# Mutating a minibinder against a Diploptera punctata MD-2-related lipid-recognition domain-containing protein

Target sequence: MKGNFSAFLVAILTGLSSVKATPYEVCTSPDFPEPADLRVTDCEETPCNFHRGKDVYAEVDFMPPQDMTKLTPWVQATVLGGTVNYTLPEQDGCKTLKEGQECPLKKDEKYTFVLDLPILKAYPKVSLFVQLTLLDGDTQEAVACFKIEGKVK

Starting binder: GEDIEFDEEFMEDFFEEFRHLDPNQKEFAMEMMMLMLRDLLENGAEEDEELQELIQEFIRRFFRLLMNQ

Structure prediction before any mutation:
Amino acid sequence: MKGNFSAFLVAILTGLSSVKATPYEVCTSPDFPEPADLRVTDCEETPCNFHRGKDVYAEVDFMPPQDMTKLTPWVQATVLGGTVNYTLPEQDGCKTLKEGQECPLKKDEKYTFVLDLPILKAYPKVSLFVQLTLLDGDTQEAVACFKIEGKVK
Amino acid sequence: GEDIEFDEEFMEDFFEEFRHLDPNQKEFAMEMMMLMLRDLLENGAEEDEELQELIQEFIRRFFRLLMNQ
């Protein structure tokens, strides 16, 4: 009854709970609020390795400063002195919250936004900064923002 | 500056993938490529004849790709 199958399930659950915080840069000019936590898969120190042909997966904890009904993610890449917007396939952030979470969001409660960024083979092998800004979709107020450095490989 | 890997391997990866991208992905990849080309031209292509030839070949293939879409 306590065979390899049971140990395997425990290891999976324990591994999920052991995802560590990723260091990030705060957003300035304008100053936007920090997330409550950032966890980029396979990235405990920056620059993160962004492997062409694979997705970058991140969880972003945040606490809304007010009740919110709409959540809008805004992704930007800064590379070689230029800034490029990236349009996520799903632009309704309420649909990409962690399982079991949904809008409307309550003030000061913690929610987790899930970021999934495909890194394409058509991308140049350069360093870049990825900025995610989470916006209240009604007021356009930023409720969480971070920048992380990555190296495309 | 930054050490950019621009060689025939990158060119083949770019062209193999680019034509299959959706419009948003194409727009983003093209903007990133334009920034890369600008940096290469500003920071070293003047005295690197081999790099100049690679850039010219990349541009010719890119325009041919756009004409065939």

All structures and binding outcomes here are computed predictions, and none has been measured.

## Gln25Leu/Arg38Tyr

What do leucine and tyrosine do in the binder's second helix?

Prediction: The pair is expected to hurt. Leu25 keeps the contact with target Leu120 and adds Tyr86, but Tyr38 gives up arginine's hydrogen bond to the target's Leu80 backbone and finds no steady partner. Binder Glu5 also trades its salt bridge to target Lys125 for a backbone hydrogen bond. The starting sequence remains the parent.

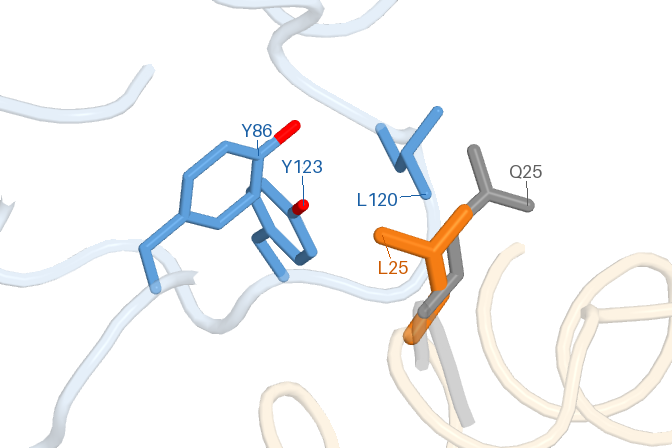
Gln25Leu near target Tyr86, Leu120 and Tyr123, with the old side chain gray, the new one orange and target residues blue. The close-ups each come from a single predicted structure, whose polar contacts are dashed; only those that persist from model to model count as bonds in the text.

## Ala29Phe

What if a small side chain in the second helix becomes an aromatic ring?

Prediction: This should hurt binding. Ala29 only grazes target Ala122 and Tyr123, whereas phenylalanine presses against both and Leu120. However, binder Glu2 loses packing against target Ser127 and Glu5 loses Lys125, so the added bulk may shift the binder's seating.

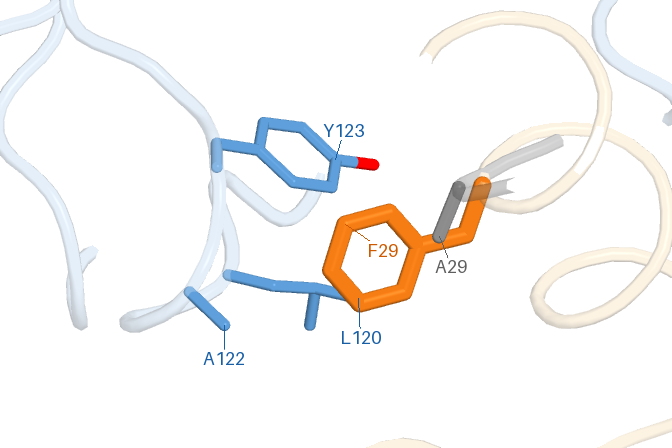
Ala29Phe beside target Leu120, Ala122 and Tyr123.

## Leu35Thr/Arg38Leu

How do two shorter side chains fare along that helix?

Prediction: They are expected to hurt greatly. Thr35 meets target Val79 instead of Gly82, and Leu38 cannot replace arginine's hydrogen bond to Leu80. Binder Glu2 loses its hydrogen bonds to target Ser127 too. The two mutations' effects cannot be separated.

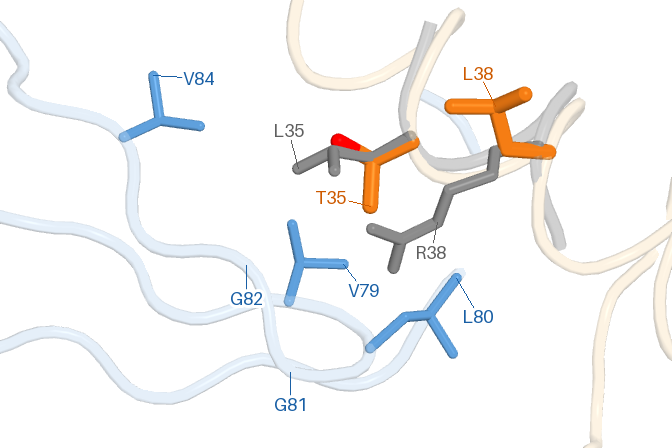
Leu35Thr/Arg38Leu near target Val79, Leu80, Gly82 and Val84.

## Glu17Val

What follows when valine replaces an acid in the first helix?

Prediction: The mutation is expected to help, and it enters the parent sequence. Glu17 lies against target Leu120, Lys121 and Ala122, hydrogen-bonding to the backbone of the last two, while valine only brushes those two. That loss does not explain the gain, but removing a partly buried charge might. Binder Glu2 loses its Ser127 hydrogen bonds, while Asp7 gains a salt bridge to target Lys125 and Glu5 a backbone hydrogen bond with it.

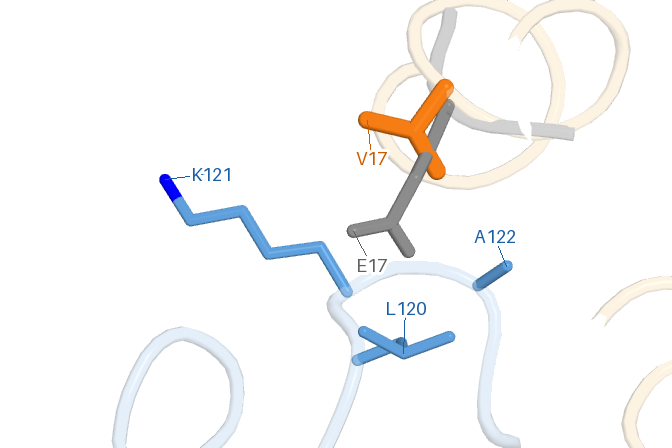
Glu17Val facing target Leu120, Lys121 and Ala122.

## Ile4Val/Arg38Gln

Does it matter if the N-terminal loop loses a carbon and position 38 its charge?

Prediction: Little difference is expected, so the parent sequence stays. Val4 touches target Leu80 and Val126 as isoleucine does. Gln38 loses the hydrogen bond to Leu80, suggesting that this bond is dispensable, unless Val4 compensates.

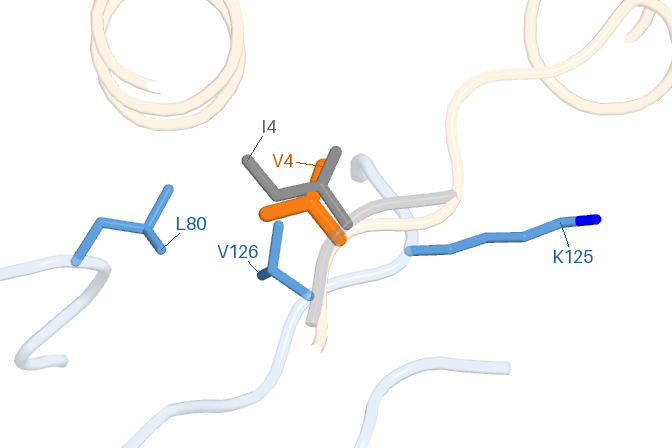
Ile4Val near target Leu80, Lys125 and Val126.

## Asp39Ser

What does serine do in place of this second-helix aspartate?

Prediction: Binding should be about the same, and the mutation is not kept. Both side chains rest against target Leu80, a nonpolar contact that apparently needs no charge.

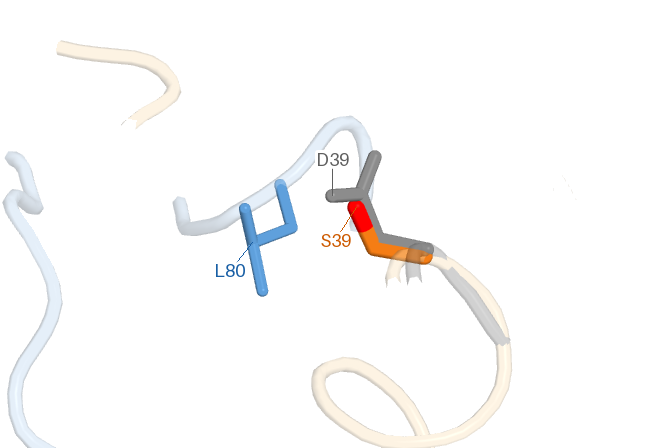
Asp39Ser beside target Leu80.

## Ile4Leu

What comes of moving the side-chain branch at binder position 4?

Prediction: Leucine is expected to help and joins the parent sequence. It keeps target Val126 but leaves Leu80, which binder Leu35 now touches. Leucine's shape may let the loop settle better against the target strand, though the contacts alone do not establish why.

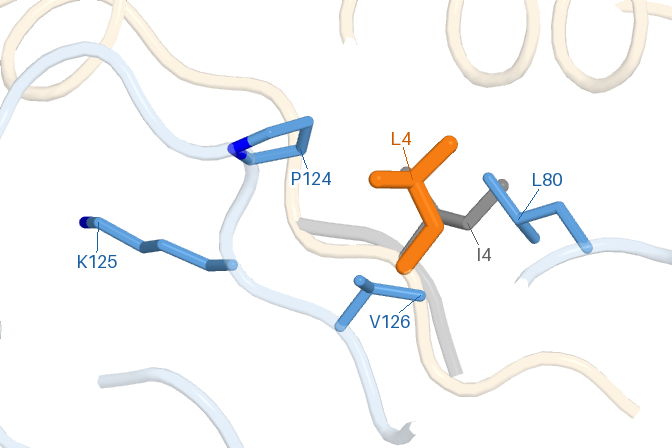
Ile4Leu among target Leu80, Pro124, Lys125 and Val126.

## Phe28Tyr

How does a hydroxyl on this second-helix ring affect binding?

Prediction: It is expected to hurt. Phe28 nestles among target Ala77, Val84, Asn85, Tyr86 and Tyr123. Tyrosine loses Ala77 and gains no hydrogen bond, suggesting that this largely nonpolar site accommodates the hydroxyl poorly.

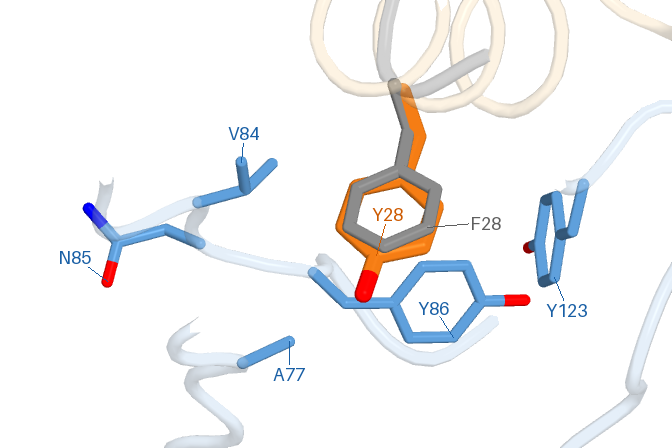
Phe28Tyr among target Ala77, Val84, Asn85, Tyr86 and Tyr123.

## Leu21Ser

What happens with serine in the loop between the first two helices?

Prediction: This trial is expected to hurt badly. Leu21 makes a hydrophobic contact with target Leu120, which small, polar serine hardly reaches. Farther away, binder Asp7 and Glu9 lose their salt bridges to target Lys125, so Leu21 may help position the whole binder.

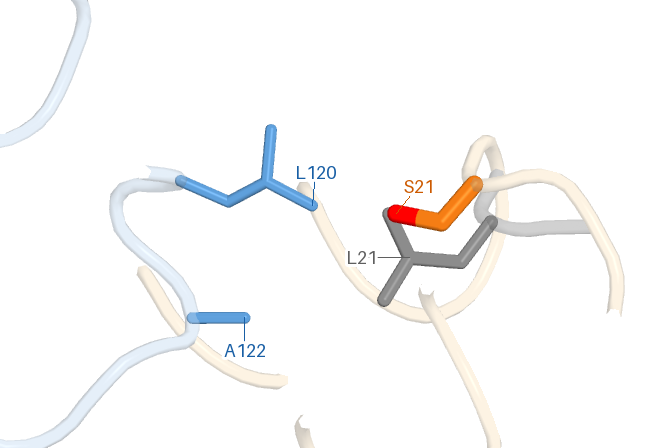
Leu21Ser near target Leu120 and Ala122.

## Glu5Asp/Leu21Phe

What about a shorter acid and an aromatic ring in the binder's loops?

Prediction: Together they should hurt severely. In the parent sequence, Glu5 holds target Lys125 and Leu21 covers Leu120. The variant has no reliably modelled placement, so its contacts cannot explain the result or single out either mutation.

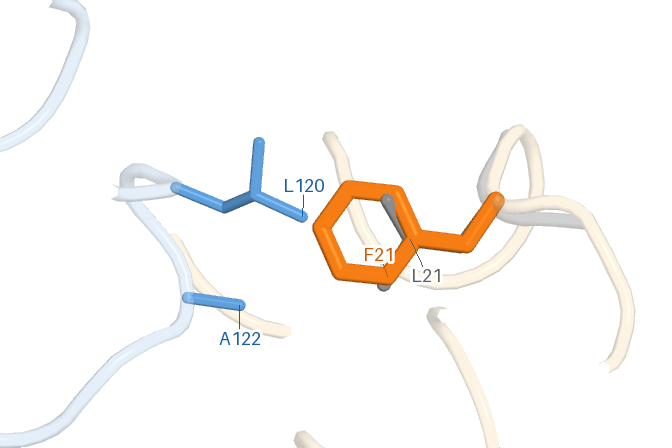
Leu21Phe with target Leu120 and Ala122.

## Asp13Glu

What does lengthening a first-helix acid by one carbon do?

Prediction: A large loss of binding is expected. Glu13 retains aspartate's salt bridge to target Arg52 and its contact with Lys121, so the local contacts offer no explanation. The extra length may displace the neighboring segment: binder Asp7 and Glu9 lose their bridges to target Lys125, and Glu5 swaps its backbone hydrogen bond for a salt bridge.

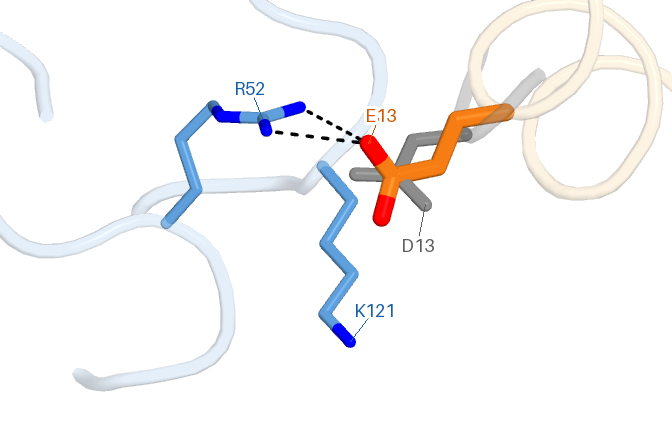
Asp13Glu near target Arg52 and Lys121.

## Phe14Trp/Val17Phe

How does the first helix fare with two larger side chains?

Prediction: The combination is expected to hurt greatly. Trp14 still meets target Ala122, while Phe17 touches Lys121 but loses valine's contact with Ala122. Binder Leu4 and Asp7 lose target Val126 and Lys125, respectively. Crowding is plausible, though either ring could be responsible.

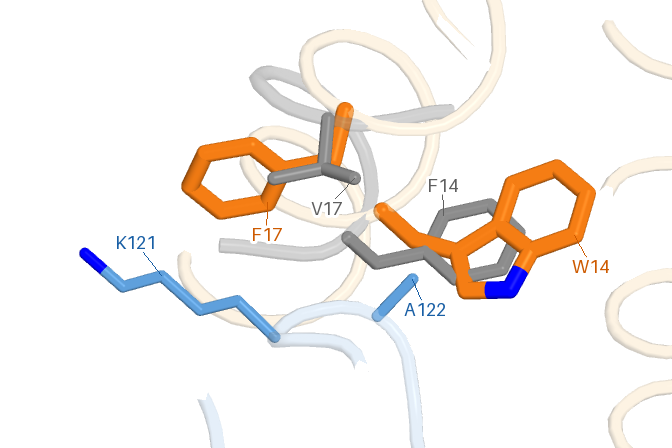
Phe14Trp/Val17Phe facing target Lys121 and Ala122.

## Phe10His/Asp39Tyr

What results from histidine in the first helix and tyrosine in the second?

Prediction: Binding should suffer badly. Phe10 lies against target Tyr123 and Pro124; the more polar histidine keeps Pro124 but trades Tyr123 packing for a hydrogen bond to its backbone. Tyr39 maintains the contact with target Leu80. Binder Glu5, Asp7 and Glu9 all lose polar links to target Lys125.

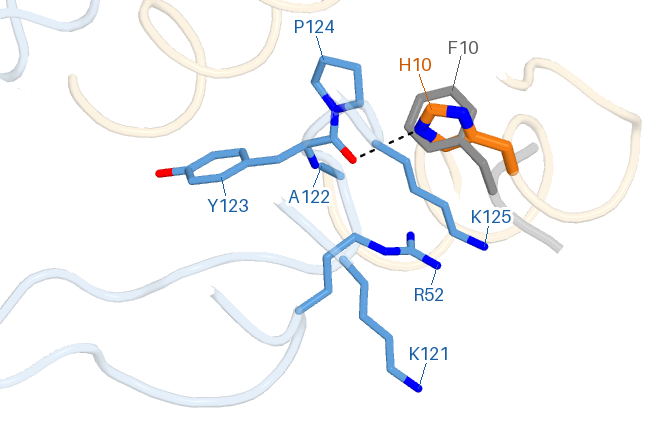
Phe10His near target Ala122, Tyr123, Pro124 and Lys125.

## Glu5Lys

What if a charge in the N-terminal loop is reversed?

Prediction: The reversal is expected to hurt sharply. Glu5 rests against target Lys125 and shares a backbone hydrogen bond with it, whereas Lys5 makes scant contact. Binder Asp7 loses its salt bridge as well. Repulsion between the lysines is a likely cause.

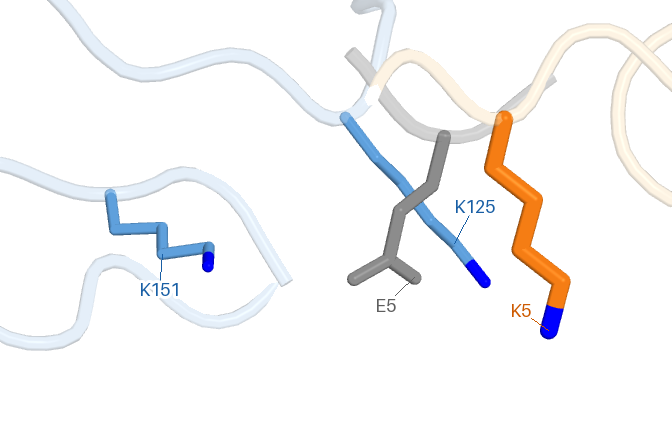
Glu5Lys near target Lys125 and Lys151.

## Phe10Ser/Leu35Ile

What is the effect of replacing a ring with serine while reshaping a leucine?

Prediction: This pair is expected to hurt. Ser10 abandons target Tyr123 and Pro124 and only skims Lys125. Ile35 keeps target Leu80 and Gly82 and adds Val79. The missing ring seems the likelier cause, but neither mutation is tested alone.

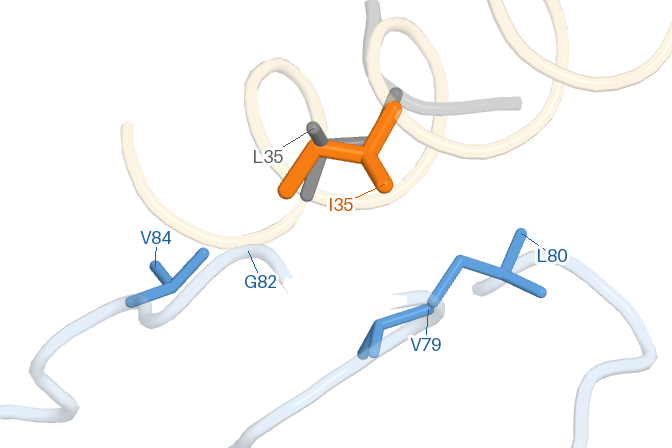
Leu35Ile among target Val79, Leu80, Gly82 and Val84.

## Met32Leu/Asp39Tyr

How do leucine and tyrosine fare at these second-helix positions?

Prediction: They are expected to help, and both enter the parent sequence. Met32 touches target Val79 and Pro124, while Leu32 sits against Tyr123 and Pro124. Tyr39 retains target Leu80, although binder Leu35 loses it. Both may suit this nonpolar surface, but the credit cannot be divided, and Tyr39 also appears in the unfavorable pairing with His10.

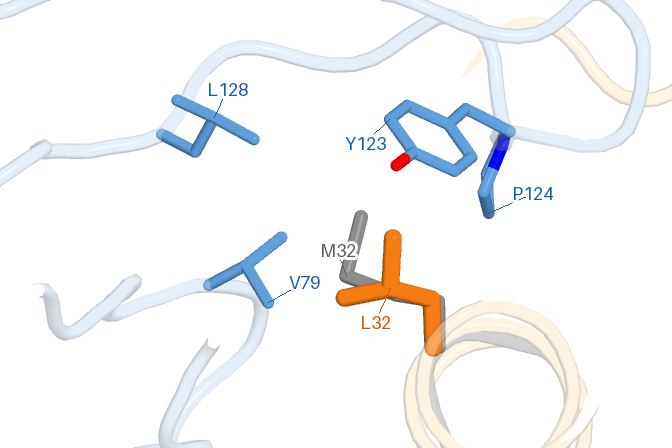
Met32Leu near target Val79, Tyr123, Pro124 and Leu128.

## Asp3Asn

What happens when an acid near the N-terminus becomes an amide?

Prediction: This should hurt greatly. Asp3 hydrogen-bonds to the side chain and backbone of target Ser127, but Asn3 leaves it and only grazes Lys125. Binder Glu2 takes over a backbone hydrogen bond, while Glu5 and Asp7 lose target Lys125. The carboxylate may keep the loop aligned with the target strand.

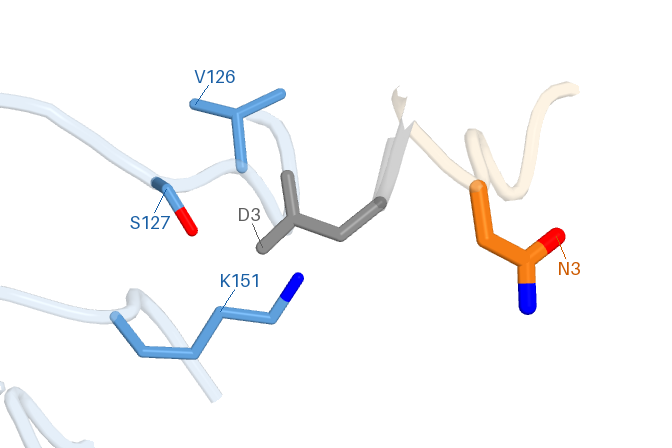
Asp3Asn near target Val126, Ser127 and Lys151.

## What does this target want from a binder?

The best design carries Ile4Leu/Glu17Val/Met32Leu/Asp39Tyr. It is predicted to bind far better than the start, with a confidently modelled interface.

Final binder: GEDLEFDEEFMEDFFEVFRHLDPNQKEFAMELMMLMLRYLLENGAEEDEELQELIQEFIRRFFRLLMNQ

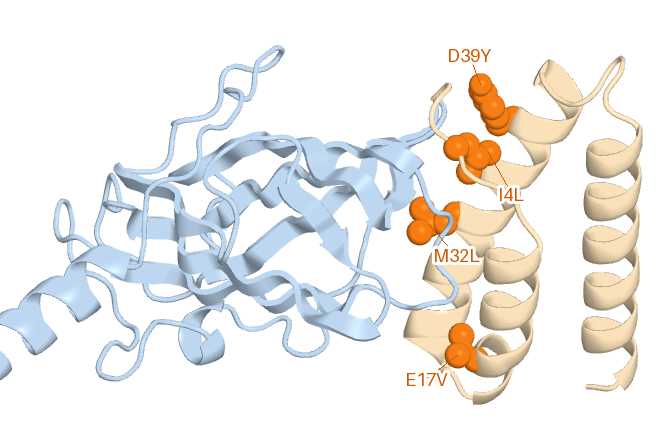
The final complex, with the target pale blue, the binder pale orange and side chains that differ from the start as orange spheres.

The predictions favor an acidic N-terminal segment, with binder Asp3 at target Ser127, Glu5, Asp7 and Glu9 around Lys125, and the short Asp13 at Arg52. Many unfavorable variants disturb the Lys125 contacts, even from a distance.

They also favor well-fitted nonpolar side chains: binder Leu4 at target Val126, Phe10 and Leu32 at Tyr123 and Pro124, Phe14 and Val17 at Ala122, Leu21 at Leu120, and Phe28 between Ala77 and Tyr123. Support for Phe10, Phe14, Leu32 and Tyr39 comes only from paired mutations. Binder positions 38 and 39 appear more tolerant.

The predictions argue against removing the charge at binder position 3, reversing it at 5, lengthening the acid at 13, placing small or polar groups at 21, adding a hydroxyl at 28, and adding bulk at 29 or at 14 and 17 together. Extra local contacts do not by themselves improve predicted binding.